Target, a nucleotidyltransferase from an unclassified Candidatus Dependentiae bacterium (possibly one domain of it): MMKQDLKLVFDQLDHALTRLEEAVLQPKSQSRVEVDGTIQRFEFCIELFWKVLKKKLFDEYGIEVSGPKKVMQQAYASKLINDEKIWLKMLDDRNLTSHTYDEELADEIYHNIKKYVPFLRTELQQILLKNDEK
Starting binder, a nanobody: QVQLVETGGGLVQPGGSLRLSCTASGFTISNRYLTWYRQAPGKQRELVAVIIDSDGSTNYTDSVRGRFTISRDNTKNMVYLQMNSLKPEDTAVYYCNVSGVPSWGQGTQVTVSS

Predicted starting complex, target first:
């Protein structure tokens, strides 16, 4: 049962990341719908990632932590993810968009997301690979 | 074993063309999202092209739009990237990716220089 529950969440995360990959390739428009959509998909991806990592920390290591920042710090210490600084920056960017909309800030975060996407794809593959080993 | 193998890279002059191939083993590419990434020396890996959904809907990063075409052949279990009007900026190792597959291939080197 544990394997199937985690598999479902991995499938959801893979799908969400695929939709984010599509979004970052959309041509820019005057309406800015592609910017808003990309940010929304990014927020959803980050939410799923930290929930997956929280569950793996508990299931595999007996580690229970609260909040996305602590989950990322502990996941890095447990070698589940790479580059703690990039993950914490992504969490900061996610938090900034969820509170106040500012076009200049949104454009900066949109630019950052384009750089995060390949990193997120690599991280997902690493998490899947380690799950298969154990 | 699940495996992705990229081929078709090489040395080409600016304005030239190459066709990259990606052979999938151990699974079928049908109904999967298919992507190409690339990584230039000293730079982060970047997304280049995607086939979204099984219906063949495609999209591309701005710098290659109109020059590159991603495609698939489900009967041969292969993904392709047709690259036309190549520029020095396209020099990179190219990697394919398939949704739900937990590995990168070794990639294929494309070098565009005069």
């Amino acid at each position: 049962m544990m394997k199937q529950d985690l598999k479902l969440v991995f499938d959801q995360l893979d799908h969400a990341l695929t939709r984010l990959e599509e979004a970052v390739l959309q041509p820019k428009s005057q309406s800015r719908v592609e910017v808003d959509g990309t940010i929304q998909r990014f927020e959803f991806c980050i939410e799923l990632f930290w929930k997956v990592l929280k569950k793996k920390l508990f299931d595999e290591y007996g580690i229970e932590v609260s909040g996305p920042k602590k989950v990322m710090q502990q996941a890095y210490a447990s070698k589940l993810i790479n580059d703690e600084k990039i993950w914490l920056k992504m969490l900061d960017d996610r938090n900034l968009t969820s509170h106040t909309y500012d076009e200049e800030l949104a454009d900066e975060i949109y630019h950052n997301i384009k750089k995060y996407v390949p990193f997120l794809r690599t991280e997902l593959q690493q998490i899947l690979l380690k799950n298969d080993e154990k | 074993q699940v495996q992705l193998v990229e081929t078709g890279g090489g040395l080409v002059q600016p304005g030239g063309s190459l066709r990259l191939s990606c052979t999938a083993s151990g699974f079928t590419i049908s109904n999967r999202y298919l992507t190409w990434y690339r990584q230039a020396p000293g730079k982060q890996r970047e997304l280049v092209a995607v086939i979204i959904d099984s219906d063949g809907s495609t999209n591309y990063t701005d710098s290659v739009r109109g020059r590159f075409t991603i495609s698939r052949d489900n009967t041969k279990n292969m993904v392709y990237l047709q690259m036309n009007s190549l520029k020095p900026e396209d020099t990179a190792v190219y990697y394919c990716n398939v949704s739900g597959v937990p590995s990168w291939g070794q990639g294929t080197q494309v070098t565009v220089s005069s």

The site is a largely helical face of the target. One stretch runs from Asp14 through Thr18 to Glu21, Glu22 and Leu25; another runs from Pro118 through Arg121 and Thr122 to Gln125 and Leu128. It therefore mixes acidic side chains with nonpolar patches and a single prominent arginine. Residues are numbered sequentially along each chain, not by an antibody scheme.

In the starting design, the binder's Tyr37 hydrogen-bonds to target Glu21 and lies against Pro118 and Arg121, while Trp104 covers Arg121 and Gln125 and hydrogen-bonds to Thr122 and Gln125. Binder residues Leu47, Val50 and Asn59 gather around Leu25. In CDR2, Ile52 rests on Glu22 and Asp53 forms a salt bridge with Arg19. In CDR3, the backbone of Gly100 hydrogen-bonds to Asp14 and Pro102 sits on Leu128.

The poses come from modeling and so do the rankings; every effect on binding described here is a prediction, not a measurement.

## Trial 1: positions 56 and 100

The first variant carries two replacements, glycine 56 to aspartate in CDR2 and glycine 100 to leucine in CDR3. It ranks far better than the starting design in the calculation and becomes the template. Residue 56 has no steady contact with the target before or after. At position 100, glycine offers only a backbone hydrogen bond to target Asp14; leucine gives up that bond but lays a side chain against the same residue. The added nonpolar bulk may account for the predicted gain, but the two replacements are made together, so neither can claim it.

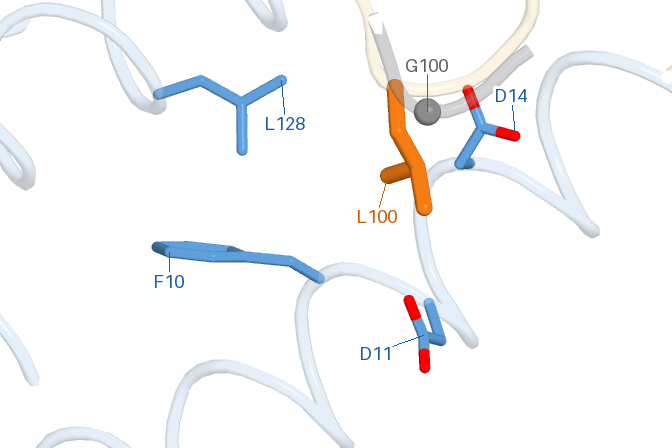
Close-up of glycine 100 to leucine, with the old side chain in gray, the new one in orange, and target residues Phe10, Asp11, Asp14 and Leu128 in blue. Only one of the repeated predictions is pictured each time, with dashes for its possible hydrogen bonds; the text counts only contacts that most of the models share.

## Trial 2: positions 97 and 99

Next come asparagine 97 to glutamine and serine 99 to tyrosine, both in CDR3. The pair is strongly disfavored by the calculation, and the template is unchanged. Yet the contacts look richer. Asn97 hydrogen-bonds to target Gln125; Gln97 keeps that bond and also touches Arg121. Ser99 makes only slight contact with Asp14, whereas Tyr99 lies against Asp14 and hydrogen-bonds to Asp11. Nothing in these contacts explains the large predicted loss.

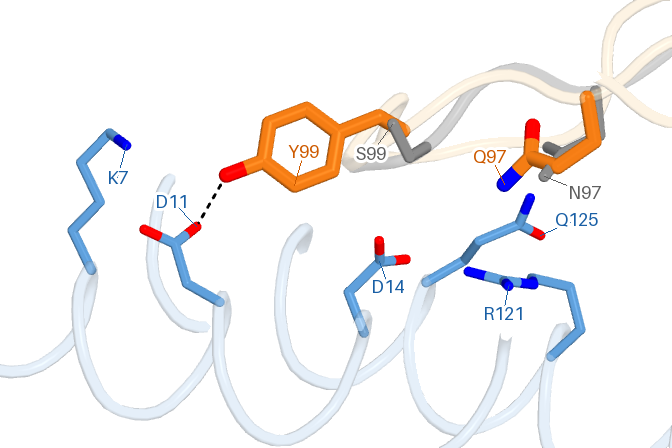
Close-up of asparagine 97 to glutamine and serine 99 to tyrosine, with target residues Lys7, Asp11, Asp14, Arg121 and Gln125.

## Trial 3: positions 52 and 99

This variant joins isoleucine 52 to alanine in CDR2 with serine 99 to glutamate in CDR3. Its predicted affinity is far lower, so the template stays. Ile52 rests on target Glu22, and Ala52 is too short to keep any steady contact. Glu99 brings a negative charge close to Asp14, also negative, while the backbone of Leu100 gains a hydrogen bond to that aspartate. Repulsion between the two acids is a plausible part of the loss, though the alanine could contribute as well.

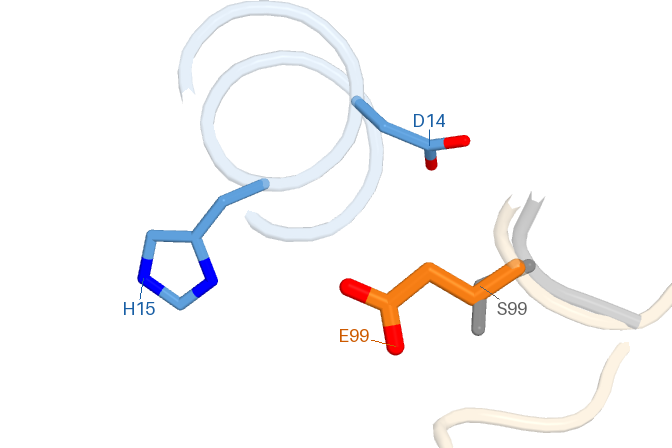
Close-up of serine 99 to glutamate, with target residues Asp14 and His15.

## Trial 4: positions 50 and 59

Two CDR2-side residues change here: valine 50 to alanine and asparagine 59 to leucine. The variant ranks far worse, and the template is kept. In the template, both residues lie against target Leu25. In the variant the whole binding pose differs, with Ala50 now on Pro118 and Leu59 on Phe119. Trimming Val50 probably weakens the hold on Leu25, but the pair leaves open which replacement shifts the pose.

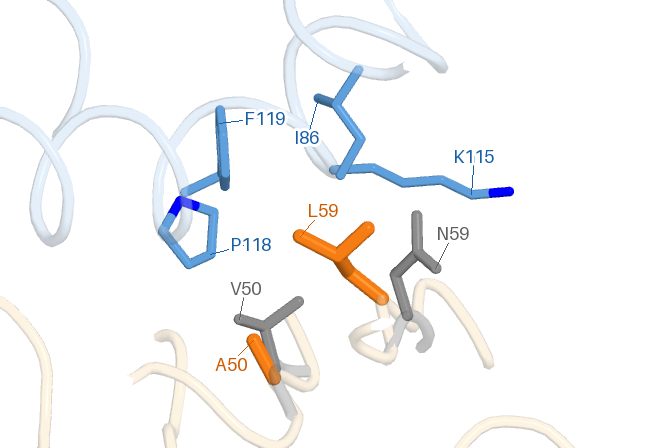
Close-up of asparagine 59 to leucine and valine 50 to alanine, the old binder laid onto the new pose, with target residues Ile86, Lys115, Pro118 and Phe119.

## Trial 5: positions 50 and 103

Position 50 is replaced again, this time valine 50 to aspartate, together with serine 103 to alanine in CDR3. The combination is computed to be highly unfavorable, and the template does not move. Val50 lies on target Leu25, and Ser103 has only marginal contact with Gln125. For the variant, the model settles on no reliable pose, so there are no new contacts to read. A charged side chain is a poor match for nonpolar Leu25, which may be why, although the serine replacement is not tested separately.

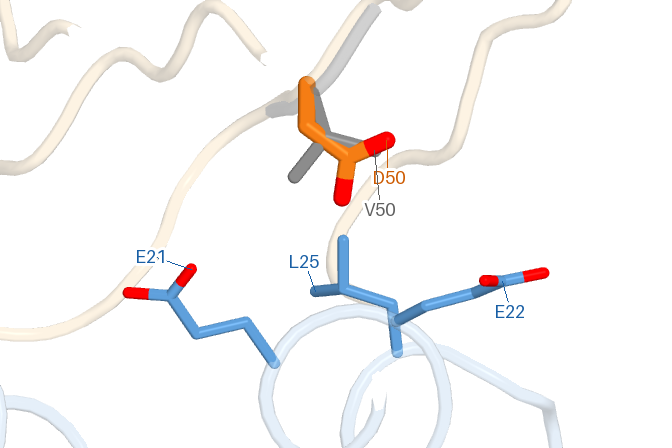
Close-up of valine 50 to aspartate, the variant laid onto the earlier design's pose, with target residues Glu21, Glu22 and Leu25.

## Trial 6: position 99

A single replacement follows: serine 99 to arginine in CDR3. The calculation strongly disfavors it, and the template remains as it was. Ser99 makes only slight contact with target Asp14. A positive charge beside an aspartate looks sensible on paper, but the model cannot place this variant with confidence. With no dependable contacts, the result has no clear structural explanation.

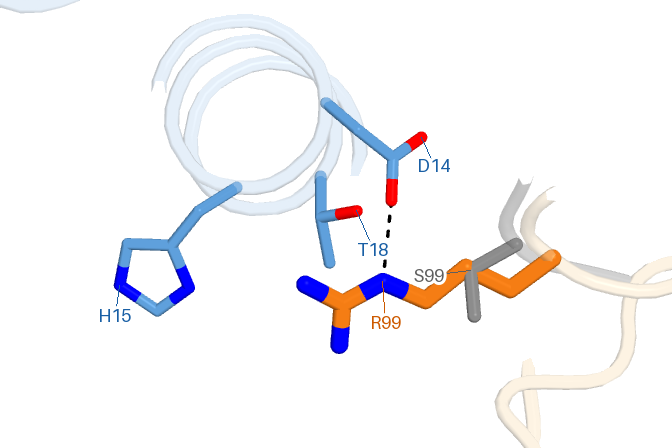
Close-up of serine 99 to arginine, with target residues Asp14, His15 and Thr18.

## Trial 7: position 54

The only replacement in this variant is serine 54 to glutamate in CDR2. It brings a large predicted loss, and the template carries on unchanged. Ser54 has no steady contact with the target, and the variant again yields no pose that can be trusted. The loss belongs to this replacement alone, but the contacts do not show how it arises.

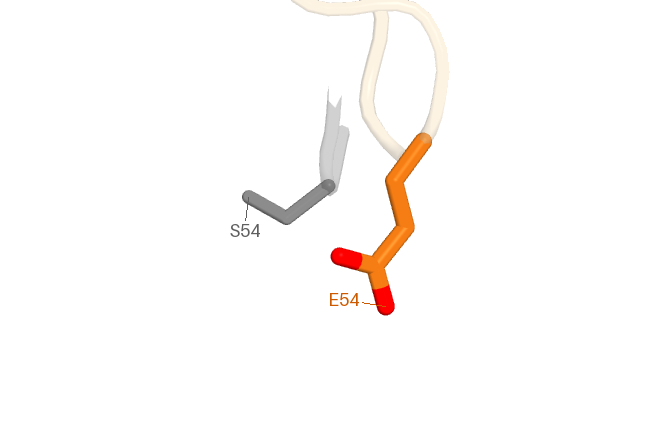
Close-up of serine 54 to glutamate, the variant laid onto the earlier design's pose, with no target residue close enough to be drawn.

## Trial 8: positions 35 and 100

Here threonine 35 to valine in CDR1 accompanies leucine 100 to glutamine in CDR3. Predicted affinity is much lower, and the template is retained. Thr35 only grazes target Glu21, and Val35 has no steady contact. Gln100 still lies against Asp14, as Leu100 does. Elsewhere, the binder's Arg65 loses its side-chain hydrogen bond to the backbone of Leu25. Exchanging a nonpolar side chain for a polar one at position 100 may be costly, but the valine is not ruled out as a cause.

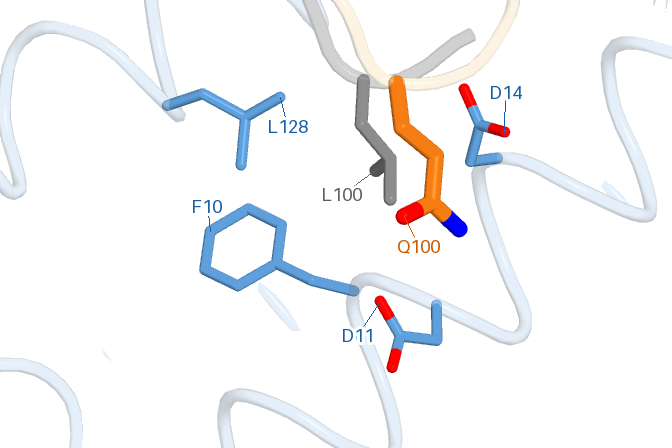
Close-up of leucine 100 to glutamine, with target residues Phe10, Asp11, Asp14 and Leu128.

## Trial 9: position 102

Proline 102 to serine, in CDR3, is tested by itself. The variant ranks far worse, leaving the template in place. Pro102 sits on target Leu128; Ser102 loses that contact and has only a marginal one with Gln125. The likely reason is the loss of nonpolar surface against a leucine, which a small polar side chain cannot replace.

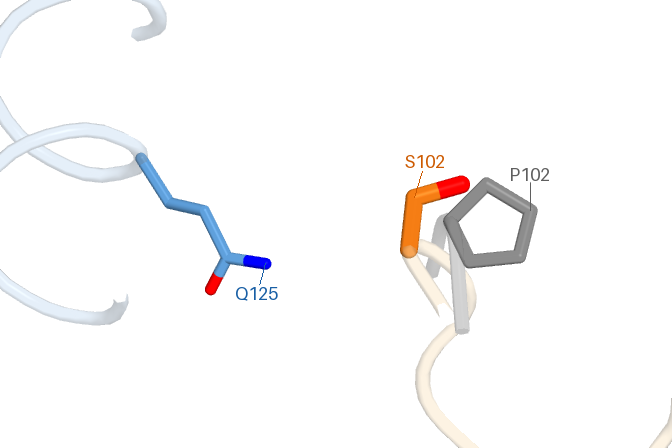
Close-up of proline 102 to serine, the old binder laid onto the new pose, with target residue Gln125.

## Trial 10: positions 34 and 52

This variant pairs leucine 34 to alanine in CDR1 with isoleucine 52 to serine in CDR2. It is favored by the calculation and becomes the new template. Residue 34 has no steady target contact in either form. Ile52 lies on target Glu22, while Ser52 hardly reaches it. In CDR3, Asn97 now lies against Arg121 and Ser99 hydrogen-bonds to Asp14. A nonpolar side chain gains little from an acidic neighbor, so losing the isoleucine may be cheap; which replacement produces the predicted gain is unresolved.

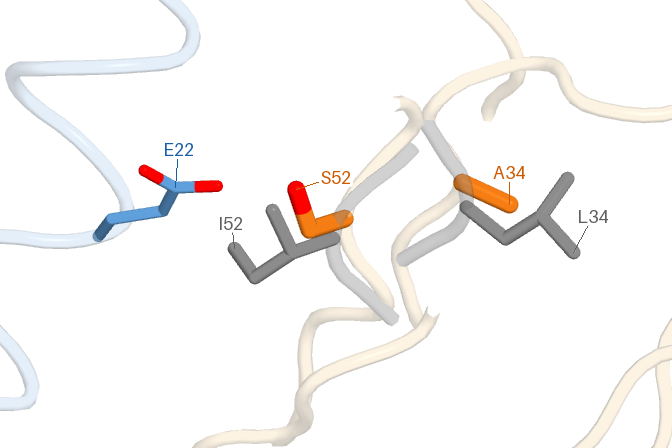
Close-up of isoleucine 52 to serine and leucine 34 to alanine, with target residue Glu22.

## Trial 11: position 35

Threonine 35 to tyrosine, in CDR1, is made alone on the new template. It ranks worse, and the template is kept. Thr35 only brushes target Glu21, whereas Tyr35 contacts and hydrogen-bonds to Thr18, Glu21 and Arg121. Meanwhile the binder's own Tyr33 loses its hydrogen bonds to Glu21 and to the backbone of Thr18, gaining one to Glu22. The bulky newcomer probably displaces a tyrosine that already serves this spot, so new contacts are bought with old ones.

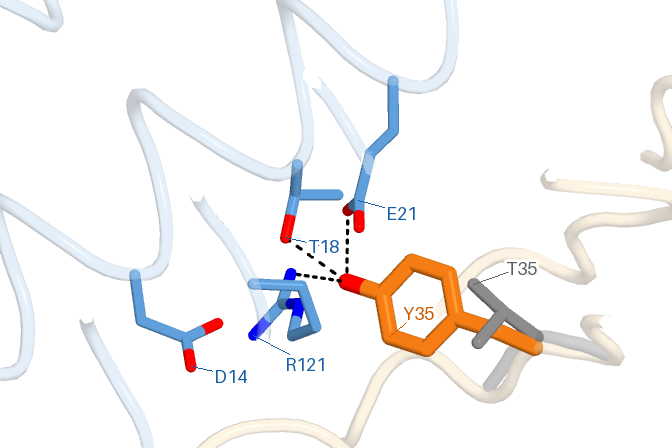
Close-up of threonine 35 to tyrosine, with target residues Asp14, Thr18, Glu21 and Arg121.

## Trial 12: positions 97 and 100

Two CDR3 replacements are combined: asparagine 97 to valine and leucine 100 to isoleucine. Together they are computed to be unfavorable, and the template stands. Val97 still lies against target Arg121, as Asn97 does. Leu100 touches Phe10, Asp14 and Leu128; Ile100 keeps the last two but loses Phe10. The different shape of isoleucine may fit this pocket less well, though valine 97 could share the blame. New contacts from Val50 to Glu22 and from Asn59 to Gln26 do not rescue the ranking.

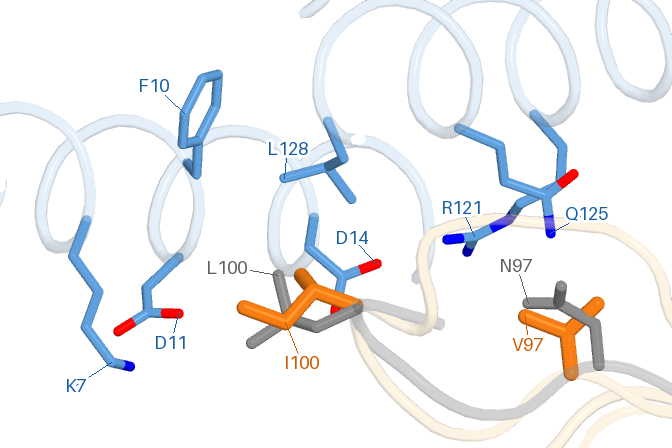
Close-up of leucine 100 to isoleucine and asparagine 97 to valine, with target residues Lys7, Phe10, Asp11, Asp14, Arg121, Gln125 and Leu128.

## Trial 13: position 99

Serine 99 to arginine returns as a single replacement, now on the template with Ala34 and Ser52. This time predicted affinity is higher, and the variant becomes the template. Ser99 offers one hydrogen bond to target Asp14. Arg99 forms salt bridges with Asp11 and Asp14, hydrogen-bonds to the backbone of Asp11, and lies along Asp14, His15 and Thr18. Opposite charges plausibly explain the gain. Why the same replacement fails on the earlier template is not clear from the contacts; the two backgrounds differ only at positions 34 and 52.

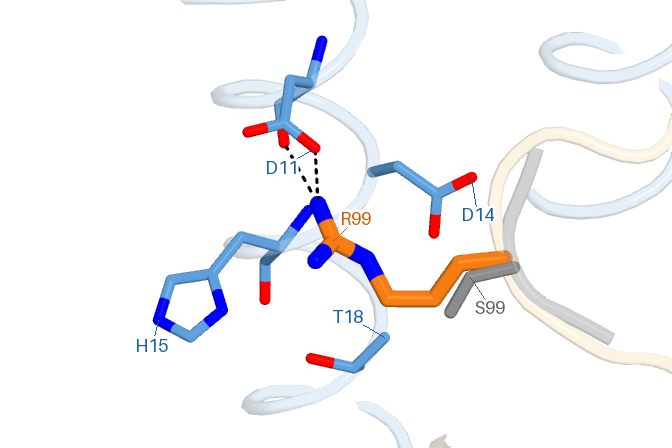
Close-up of serine 99 to arginine, with target residues Asp11, Asp14, His15 and Thr18.

## Trial 14: positions 97 and 101

Asparagine 97 to serine and valine 101 to threonine are introduced together in CDR3. The variant ranks about level with the template, which is retained. Ser97 gives up most of the contact Asn97 has with target Arg121, and Thr101 makes the same marginal contacts with Gln125 and Leu128 as Val101. The binder's Asp53 also comes close to Glu22, a like charge. The lost packing seems to matter little to the prediction, at least in this pair.

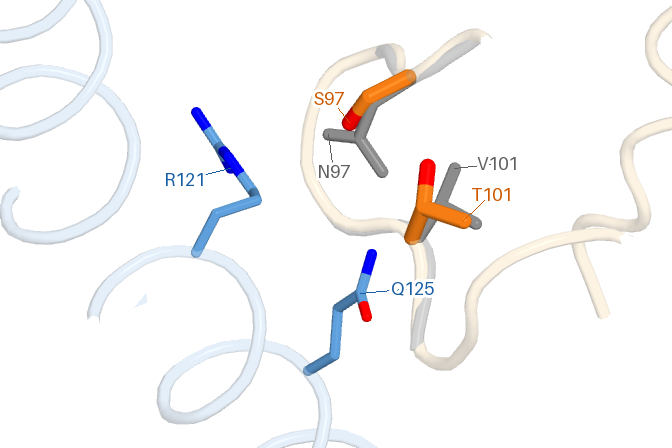
Close-up of asparagine 97 to serine and valine 101 to threonine, with target residues Arg121 and Gln125.

## Trial 15: positions 52 and 59

The last variant combines serine 52 to arginine with asparagine 59 to tyrosine. Its predicted affinity is essentially unchanged, and the template is not replaced. Ser52 hardly touches target Glu22, while Arg52 forms a salt bridge with it. Asn59 lies on Leu25; Tyr59 covers Glu22, Leu25 and Gln26. Both replacements add plausible contacts, and the contacts do not show why no predicted gain follows.

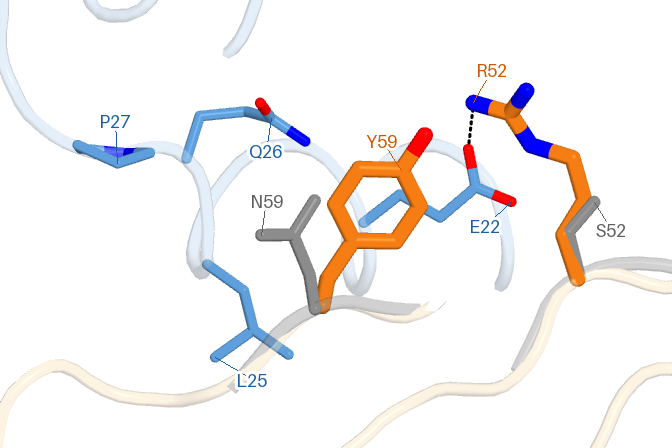
Close-up of asparagine 59 to tyrosine and serine 52 to arginine, with target residues Glu22, Leu25, Gln26 and Pro27.

## The final design and what the target wants

The best design overall is the variant from trial 13, which ranks far better than the starting design. It carries Ala34, Ser52, Asp56, Arg99 and Leu100: QVQLVETGGGLVQPGGSLRLSCTASGFTISNRYATWYRQAPGKQRELVAVISDSDDSTNYTDSVRGRFTISRDNTKNMVYLQMNSLKPEDTAVYYCNVRLVPSWGQGTQVTVSS

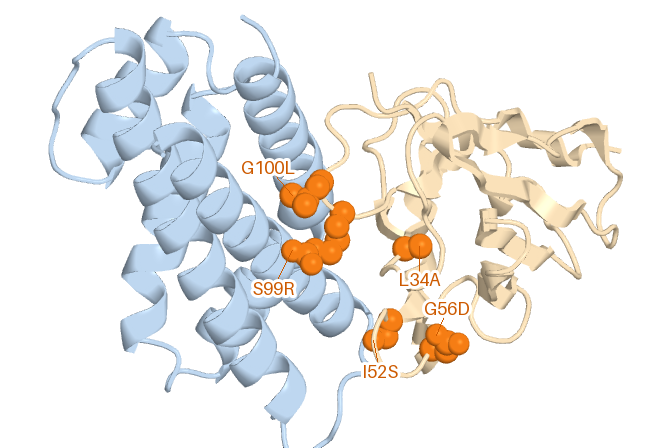
The whole final complex, with the target in pale blue, the binder in pale orange, and the side chains that differ from the start as orange spheres.

The predictions favor a binder that meets the target's acids with positive charge and its leucines with nonpolar side chains. Arginine at position 99 answers Asp11 and Asp14, but only on the later template; glutamate and tyrosine there appear in strongly disfavored pairs. Leucine at 100 suits the surface formed by Phe10, Asp14 and Leu128, and the pairs containing glutamine or isoleucine rank worse. Proline at 102 has the clearest support, since serine alone brings a large predicted loss beside Leu128.

Around Leu25, valine at 50 is the safest choice, as both pairs that replace it fare badly. Position 59 is less settled: leucine appears in a losing pair, tyrosine in a neutral one. Position 52 does not need a nonpolar side chain, and serine serves there, while arginine's salt bridge to Glu22 adds no predicted benefit in its pair. Position 97 tolerates serine in a neutral pair.

Tyr33, Tyr37 and Trp104 frame the site with aromatic contacts and hydrogen bonds and are never replaced, so their importance is inferred only from the modeled contacts. Threonine at 35 is better left small, because tyrosine there disturbs Tyr33. Glutamate at 54 is best avoided, even though the reason is hidden. More broadly, a longer list of contacts is no guarantee of a better ranking: what a new side chain displaces counts too.